Biochemist: The target is a DUF992 domain-containing protein from Phyllobacteriaceae: MMSPARFVLCGCLLVATNAAYADEGKFLQSFKGNFAGKGAVQVTTEAPTVSVSCTFKSDSTSSSLSLDGNCRGLILMSRAISAHLKTSGTRYSGVYVGSRTGPAQLNGSRSGNAINLAIRWAKPVNGNSVSQLTVEKKGTDGILLTVTDHDPKTGKNVVTSRIDLKRT

The starting design is a 74-residue minibinder: MTEEEEIYNELKDYIENKGLTLKQLKIFFKAFQQYQKDFIEDNPKLSKKKRKEEKRKLKYFKKAEKILLEIGAQ

The predicted pose of the binder on its target:
Amino acid sequence: MMSPARFVLCGCLLVATNAAYADEGKFLQSFKGNFAGKGAVQVTTEAPTVSVSCTFKSDSTSSSLSLDGNCRGLILMSRAISAHLKTSGTRYSGVYVGSRTGPAQLNGSRSGNAINLAIRWAKPVNGNSVSQLTVEKKGTDGILLTVTDHDPKTGKNVVTSRIDLKRT
Amino acid sequence: MTEEEEIYNELKDYIENKGLTLKQLKIFFKAFQQYQKDFIEDNPKLSKKKRKEEKRKLKYFKKAEKILLEIGAQ
């Protein structure tokens, strides 16, 4: 008894349901490409801020994002870093590599154009340390990566890494 | 150019042109050496080749600190 028009309307409703999922996939696709830029990092909250130059390759699927990069800093030192994320709706989980403690867990969610993640460091005895990672899409060509740490001496949160990337 | 000359030139550039003091660079090298030691110790999955490479980096940082102290003694 269903007309072709009823089947089309049901298909549109299913597409509308998938539009929320497709919107996250479209957001993730906006990250795809090669990026380069400069940043400022502190190895500890007591160390001086130093400049770095970074290159990143970003890739995505409808439900995943990978950021794989290399940053070069003082005295020609370089470090590979990566974040590999999976999503369910706007909730994100994944792994951050390139830290002093080995791979770290990432968990968080997207708000607007920013993915806000807790980094849970892998070191067992001191593994209760958590930092914040923000992965923000800046227009069509930009990505801003920010790490915020808690400074135990002042009790304040400190931005310990900021990397401004532009599509190349 | 030798590795030591490259390090010397870069440290001089940071001091002369990029506003870092000797004290700040000493803090950086102490922090980064400790970072590198912790990285090596806390990453048991490193291959033998990769572990050796990371130990060379630590040796490189210690060499850079020595050169920094020489600059400061001028």
């Amino acid at each position: 008894m269903m007309s072709p028009a009823r089947f089309v309307l049901c298909g549109c409703l299913l597409v509308a349901t998938n539009a929320a999922y497709a919107d996250e996939g479209k957001f993730l696709q906006s990250f795809k490409g090669n990026f380069a830029g400069k940043g400022a990092v502190q190895v500890t909250t007591e160390a001086p801020t130093v400049s770095v130059s970074c290159t990143f390759k970003s890739d995505s699927t409808s439900s995943s994002l990978s950021l794989d990069g290399n940053c070069r800093g003082l005295i020609l030192m370089s470090r590979a870093i990566s974040a590999h994320l999976k999503t369910s709706g706007t909730r994100y989980s994944g792994v951050y590599v390139g830290s002093r403690t080995g791979p770290a867990q990432l968990n968080g969610s997207r708000s607007g154009n920013a993915i806000n993640l807790a980094i849970r460091w892998a070191k067992p005895v001191n593994g209760n340390s958590v930092s914040q990672l923000t992965v923000e899409k800046k227009g069509t060509d930009g990505i801003l990566l920010t790490v915020t740490d808690h400074d135990p001496k002042t009790g304040k949160n400190v931005v310990t890494s900021r990397i401004d990337l532009k599509r190349t | 150019m030798t590795e030591e000359e490259e390090i010397y030139n870069e440290l001089k550039d940071y001091i002369e042109n990029k506003g870092l003091t000797l004290k700040q660079l000493k803090i950086f090298f102490k922090a980064f050496q400790q970072y590198q030691k912790d990285f090596i110790e806390d990453n048991p999955k490193l291959s033998k080749k990769k572990r050796k490479e990371e130990k060379r980096k630590l040796k490189y940082f210690k060499k850079a600190e020595k050169i920094l102290l020489e600059i400061g003694a001028q």

Where do they meet?

Structural biologist: The binder's three helices cover a site made of strands and loops. The target offers nonpolar side chains at Val43, Pro48 and Val50 and from Leu74 to Met77, alongside a basic region around Arg79, Arg100 and Lys123. All structures and outcomes here come from computed predictions, not from measurements.

Biochemist: The starting design is our reference until a variant outranks it. What happens with Glu10Asp, Phe39Arg, Asp42Asn and Tyr60Met in the binder?

Structural biologist: The ranking is essentially unchanged, so none is kept. Binder Glu10 and Tyr60 both hydrogen-bond to the backbone of target Ile75, whereas their replacements only graze that residue. Meanwhile, the new Arg39 and Asn42 bond to the target backbone at Gly98 and Arg100. Gains and losses may cancel.

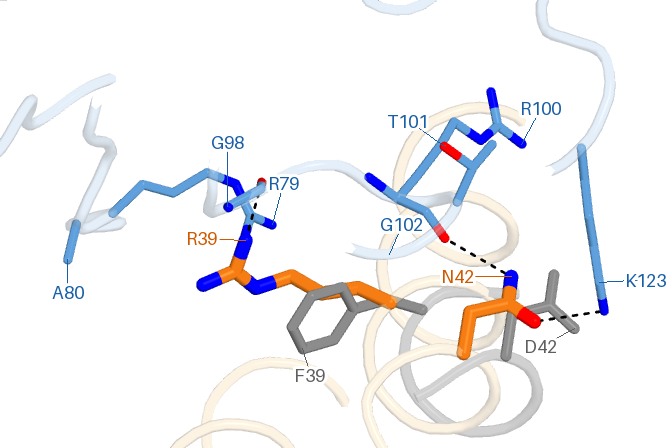
Phe39Arg and Asp42Asn near target Arg79, Gly98, Arg100 and Lys123, with old side chains gray, new ones orange and target residues blue. Dashes in these pictures mark polar contacts in a single prediction; a bond that most other predictions lack is treated as absent in the text.

Biochemist: What about Phe28Tyr alone?

Structural biologist: It ranks level with the reference, and Phe28 stays. Either ring on helix 2 lies against target Val43, Pro48, Val50 and Leu74, so the added hydroxyl seems tolerated without contributing much.

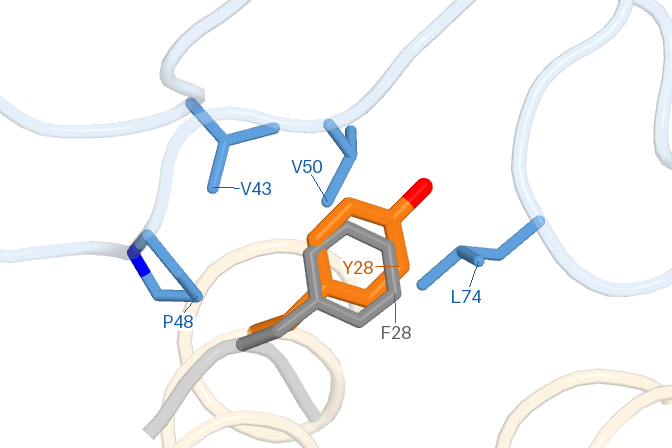
Phe28Tyr among target Val43, Pro48, Val50 and Leu74.

Biochemist: And Glu10Gly, Leu20Arg, Phe32Gln and Glu54Gln together?

Structural biologist: That set is expected to reduce affinity. The variant cannot be placed reliably, so I can only reason from the reference. There, binder Glu10 bonds to the backbone of target Ile75 and Leu76, Phe32 touches target Val43, and Glu54 pairs with target Arg79, while Leu20 is peripheral. Losing any of those interactions could matter.

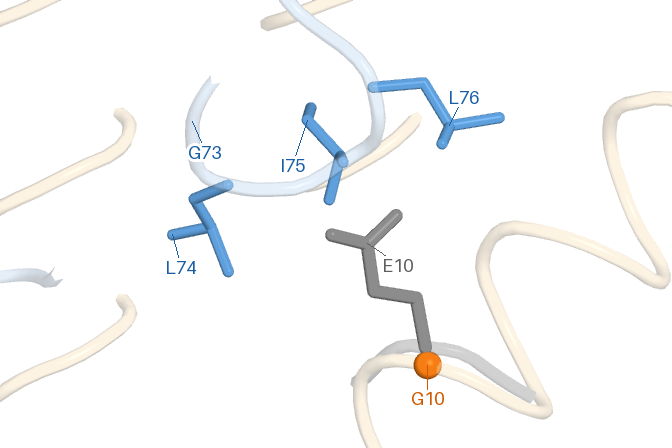
Glu10Gly, overlaid on the reference pose, beside target Leu74, Ile75 and Leu76.

Biochemist: How does Tyr35Asp fare?

Structural biologist: Predicted affinity holds steady, and the reference stands. On helix 2, Asp35 gives up tyrosine's hydrogen bonds to the backbone of target Gly98 and Arg100 but still touches Val43 and Arg100. It forms a salt bridge with target Arg79 as binder Glu54 loses its own, which looks like an even trade.

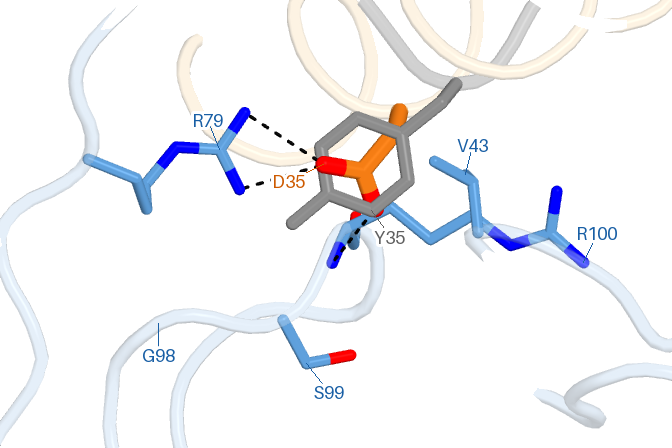
Tyr35Asp with target Val43, Arg79 and Arg100.

Biochemist: What of Tyr35Arg, paired with Glu6Ala?

Structural biologist: This variant ranks lower, with no dependable model of the complex. Binder Glu6 hardly reaches the target, whereas Arg35 would bring positive charge near target Arg79 and Arg100. Repulsion is plausible, though the two mutations are not tested separately.

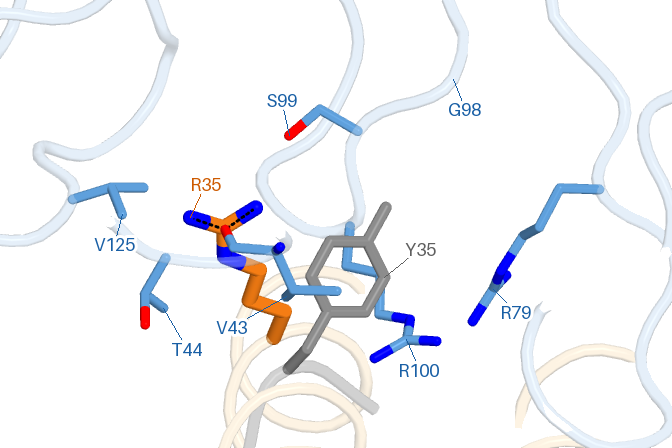
Tyr35Arg with target Val43, Arg79 and Arg100.

Biochemist: What does Asp42Asn do by itself?

Structural biologist: It is expected to enhance affinity greatly, and this variant becomes the reference. Asp42, at the end of helix 2, forms a salt bridge with target Lys123. Asparagine hydrogen-bonds to that lysine instead, touches target Thr101 and bonds to the backbone of Arg100. Binder Asn43 also gains a bond to the backbone of target Ser99.

An amide can donate hydrogen bonds where a carboxylate cannot, which probably suits this loop. The earlier variant containing Asp42Asn shows no gain, suggesting that its other mutations offset the benefit.

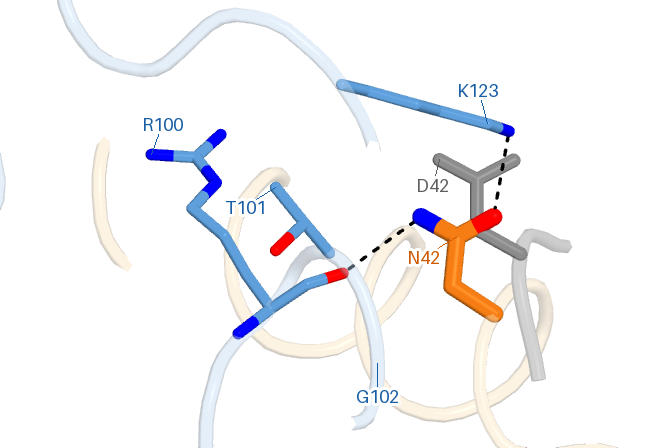
Asp42Asn beside target Arg100, Thr101 and Lys123.

Biochemist: With Asn42 in place, what about Leu25Phe?

Structural biologist: There is no appreciable change in rank, so Leu25 remains. The larger side chain on helix 2 rests against target Leu74, which leucine only brushes, but binder Phe61 loses contact with target Met77.

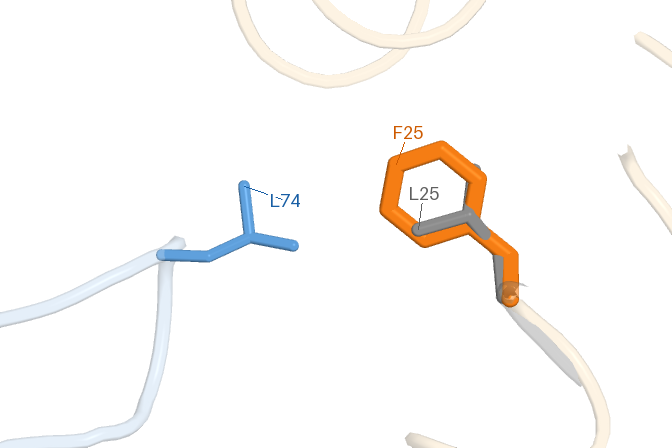
Leu25Phe next to target Leu74.

Biochemist: And Phe32Val with Phe61Met?

Structural biologist: The pair ranks higher, and both are carried forward. In the reference, both rings touch target Met77. Val32 on helix 2 now only skims target Val43, while Met61 on helix 3 keeps target Met77 but leaves Ile75. Binder Phe29 gains contact with target Leu74. Less bulk may let the helices settle better, but the contacts do not clearly explain the gain.

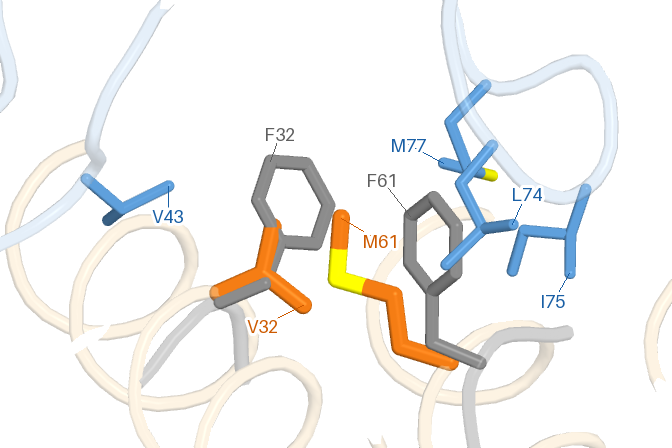
Phe61Met and Phe32Val around target Val43, Leu74, Ile75 and Met77.

Biochemist: How about Tyr14Ala, Phe29Leu, Tyr35Phe and Ile67Val?

Structural biologist: Together they are expected to enhance affinity, and all four enter the reference. Binder Ala14 still touches target Leu74, Leu29 keeps target Ile75 but not Leu74, and position 67 has no lasting contact. Phe35 loses the hydrogen bond to target Gly98 but lies against Arg79 as well as Val43 and Arg100.

Binder Leu11, Leu20 and Phe28 gain nonpolar contacts, while helix 3 loses its hold on target Met77. The benefit may lie in this repacking, and no single mutation can take the credit.

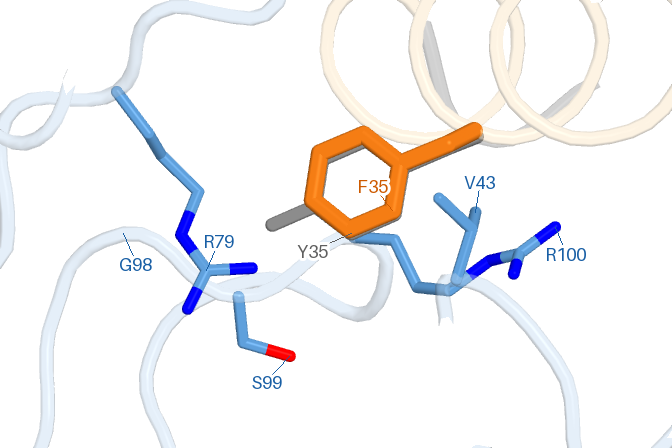
Tyr35Phe among target Val43, Arg79, Gly98 and Arg100.

Biochemist: What follows from Ile7Tyr, Leu25Met, Ile27Asn and Asn43Trp?

Structural biologist: The variant ranks far lower, and its placement is uncertain. In the reference, binder Ile27 covers target Ala47 and Pro48, and binder Asn43 bonds to the backbone of target Ser99. A polar residue at 27 and a bulky one at 43 could spoil these contacts. Positions 7 and 25 have little contact to lose.

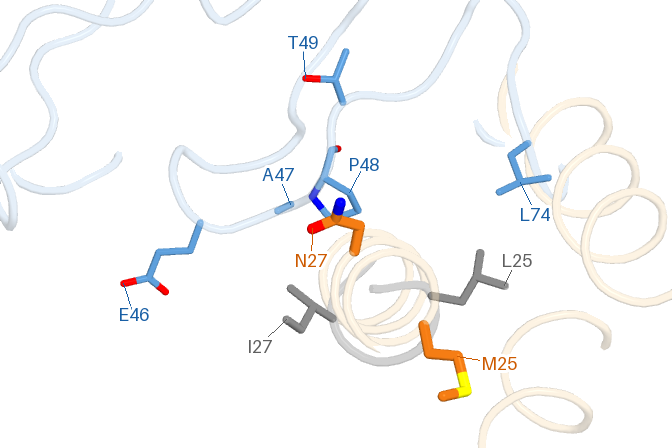
Ile27Asn and Leu25Met, overlaid on the reference pose, near target Ala47, Pro48 and Leu74.

Biochemist: And Ile7Ala alone?

Structural biologist: It ranks about the same and is not adopted. Either side chain on helix 1 just grazes target Ile75, so the extra bulk of isoleucine appears dispensable.

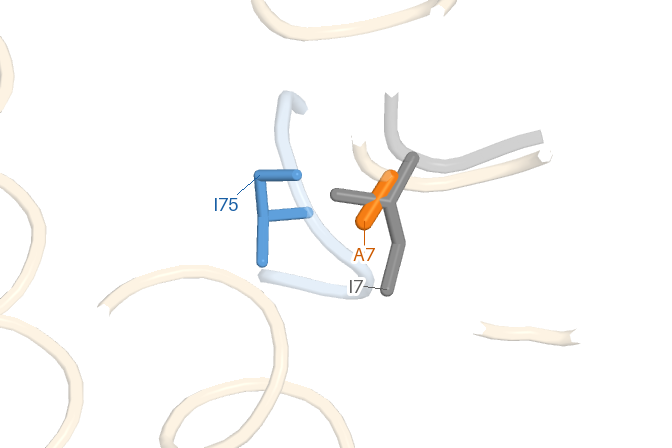
Ile7Ala near target Ile75.

Biochemist: Where do Ala14Phe, Leu20Met, Gln24Phe and Phe39Trp leave the design?

Structural biologist: They are expected to reduce affinity sharply. Binder Trp39 touches target Arg79, Val97 and Gly98 but lacks phenylalanine's contact with Arg100, and Asn42 stops resting against target Lys123. Although Phe14 keeps target Leu74 and Phe24 adds target Val50, binder positions 20 and 28 both lose target Pro48. The larger rings may disturb the fit in both regions.

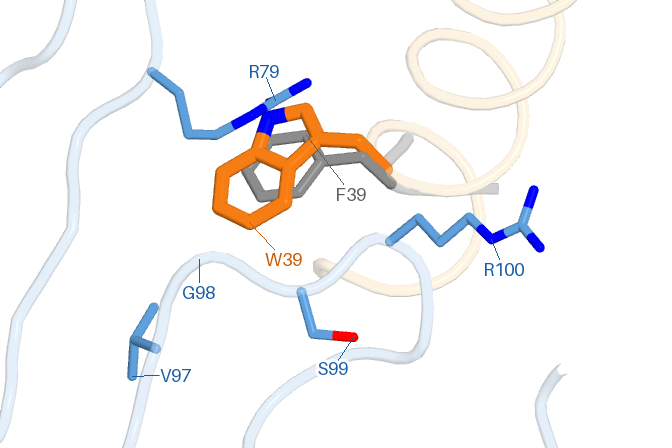
Phe39Trp with target Arg79, Val97, Gly98 and Arg100.

Biochemist: What about Phe28Trp, Ala31Asp, Phe35Met and Tyr60Arg?

Structural biologist: That combination ranks much lower, and the binder shifts on the target. Trp28 lacks phenylalanine's contacts with target Pro48 and Val50. Asp31 and Met35 both leave target Val43, and Arg60 trades packing against target Ile75 and Leu76 for a backbone hydrogen bond. A new salt bridge from Asp31 to target Arg100 apparently cannot repay the lost nonpolar contact.

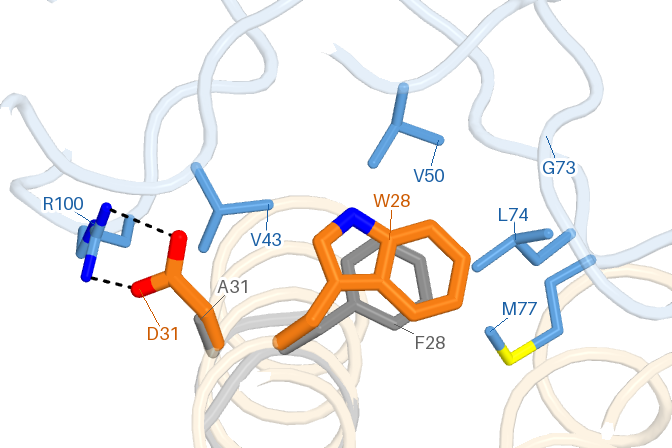
Phe28Trp and Ala31Asp near target Val43, Val50, Leu74 and Arg100, with the old binder overlaid on the new pose.

Biochemist: And Leu11Pro, Ala14Leu, Phe35Gly and Asn43Met?

Structural biologist: A large reduction in affinity is expected, again with a displaced binder. Gly35 has no ring to lay against the target's arginines, and binder Met43 touches target Ser82 instead of bonding to Ser99. Positions 11 and 14 keep their target partners, Ile75 and Leu74, but proline and glycine both tend to destabilize helices, which may add to the cost.

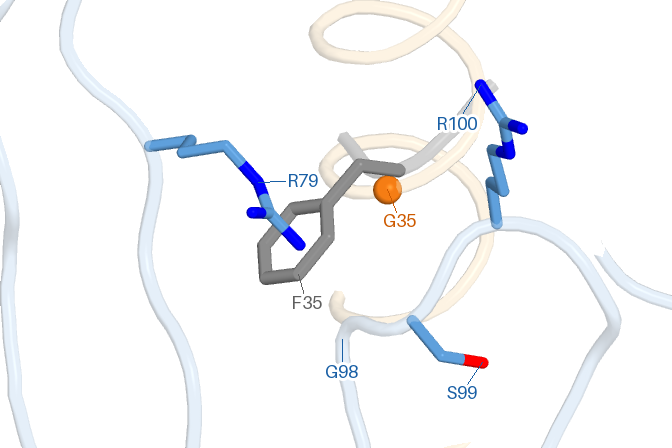
Phe35Gly near target Arg79, Ser99 and Arg100, with the old binder overlaid on the new pose.

Biochemist: How do Glu10Leu, Ala14Gln, Phe28Tyr and Met61Phe compare with the reference?

Structural biologist: They rank lower. Leu10 cannot make glutamate's hydrogen bond to the backbone of target Ile75, while Gln14 still touches target Leu74. Helix 3, now bearing Phe61, regains target Met77, but binder positions 28 and 32 lose it, and Lys57 loses a bond to target Ser78. Phe28Tyr alone is neutral in the starting design, so the cost may come from the other mutations or the changed surroundings.

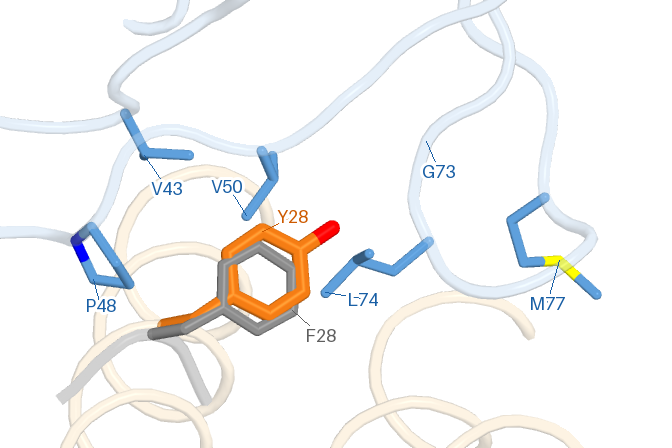
Phe28Tyr with target Val43, Pro48, Val50, Leu74 and Met77.

Biochemist: What is the effect of Leu25Arg, Leu29Lys, Arg56Glu and Met61Glu?

Structural biologist: They are expected to reduce affinity substantially, and no trustworthy pose emerges. In the reference, Leu29 sits against target Ile75, and the other three border the target's Leu74 to Met77 stretch. New charges beside that nonpolar surface would probably shed water without finding partners.

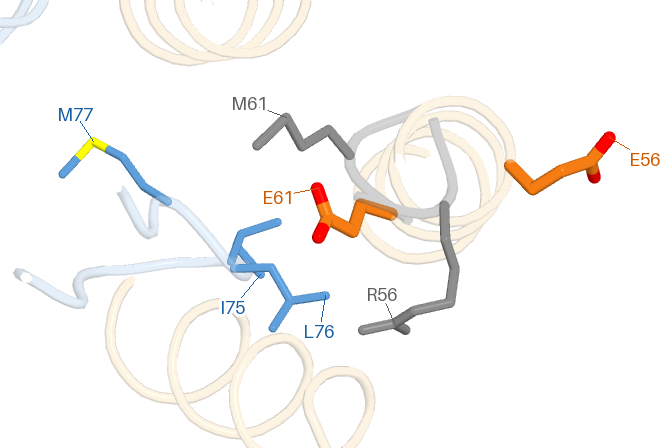
Met61Glu and Arg56Glu, overlaid on the reference pose, near target Ile75, Leu76 and Met77.

Biochemist: And Glu10Asp on its own?

Structural biologist: Its rank is comparable, so Glu10 stays. The shorter side chain loses the backbone bond to target Ile75 and most contact with Leu74 and Ile75, while binder Ile7 gains contact with Ile75. That hydrogen bond therefore seems replaceable.

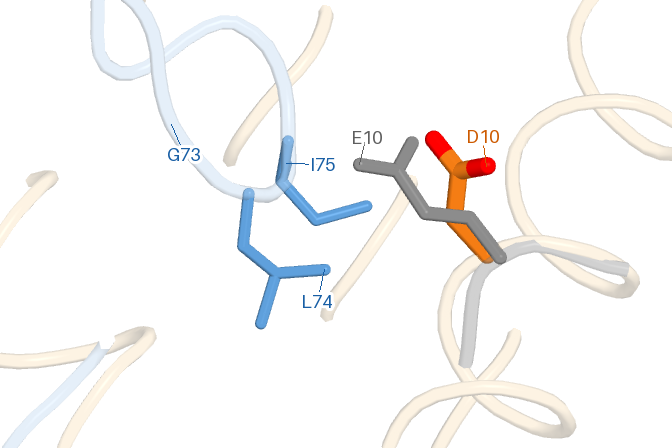
Glu10Asp beside target Gly73, Leu74 and Ile75.

Biochemist: Which design ranks highest overall?

Structural biologist: The one carrying Tyr14Ala, Phe29Leu, Phe32Val, Tyr35Phe, Asp42Asn, Phe61Met and Ile67Val. It ranks far higher than the start and has a confidently predicted interface: MTEEEEIYNELKDAIENKGLTLKQLKIFLKAVQQFQKDFIENNPKLSKKKRKEEKRKLKYMKKAEKVLLEIGAQ

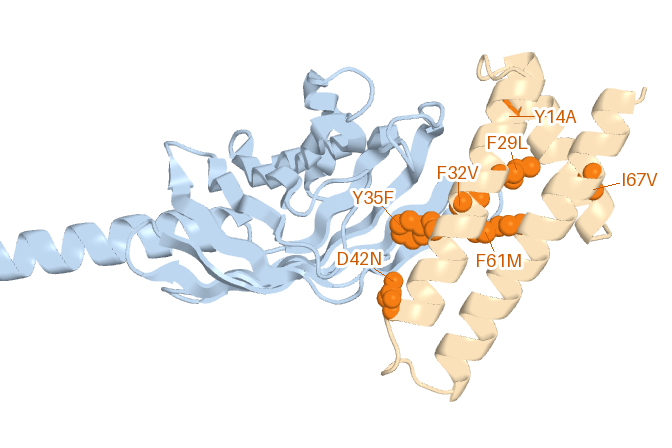
The final complex, with the target pale blue, the binder pale orange and side chains that differ from the start as orange spheres.

Biochemist: So what does this target want from a binder?

Structural biologist: The predictions favor a nonpolar face on helix 2 that ends in neutral hydrogen-bonding groups. Binder Asn42 has the clearest support, reaching the backbone of target Arg100 and also Lys123, while binder Asn43 bonds to target Ser99. Nearby, binder Phe35 and Phe39 lie against target Arg100, and binder Asp38 pairs with its charge. Position 35 also tolerates aspartate in the starting design.

Binder Ile27, Phe28 and Ala31 cover the target's Val43 and Pro48 patch. Against the target's Leu74 to Met77 stretch, the favored design places small or medium nonpolar residues, Leu11, Ala14, Leu29 and Val32, along with the ring of Tyr60.

The predictions disfavor new charges against those nonpolar patches, arginine at 35, bulkier residues at 39 and 43, and proline or glycine within the helices. Those cautions are inferred from combined mutations, so each is less certain than the preference for asparagine at 42.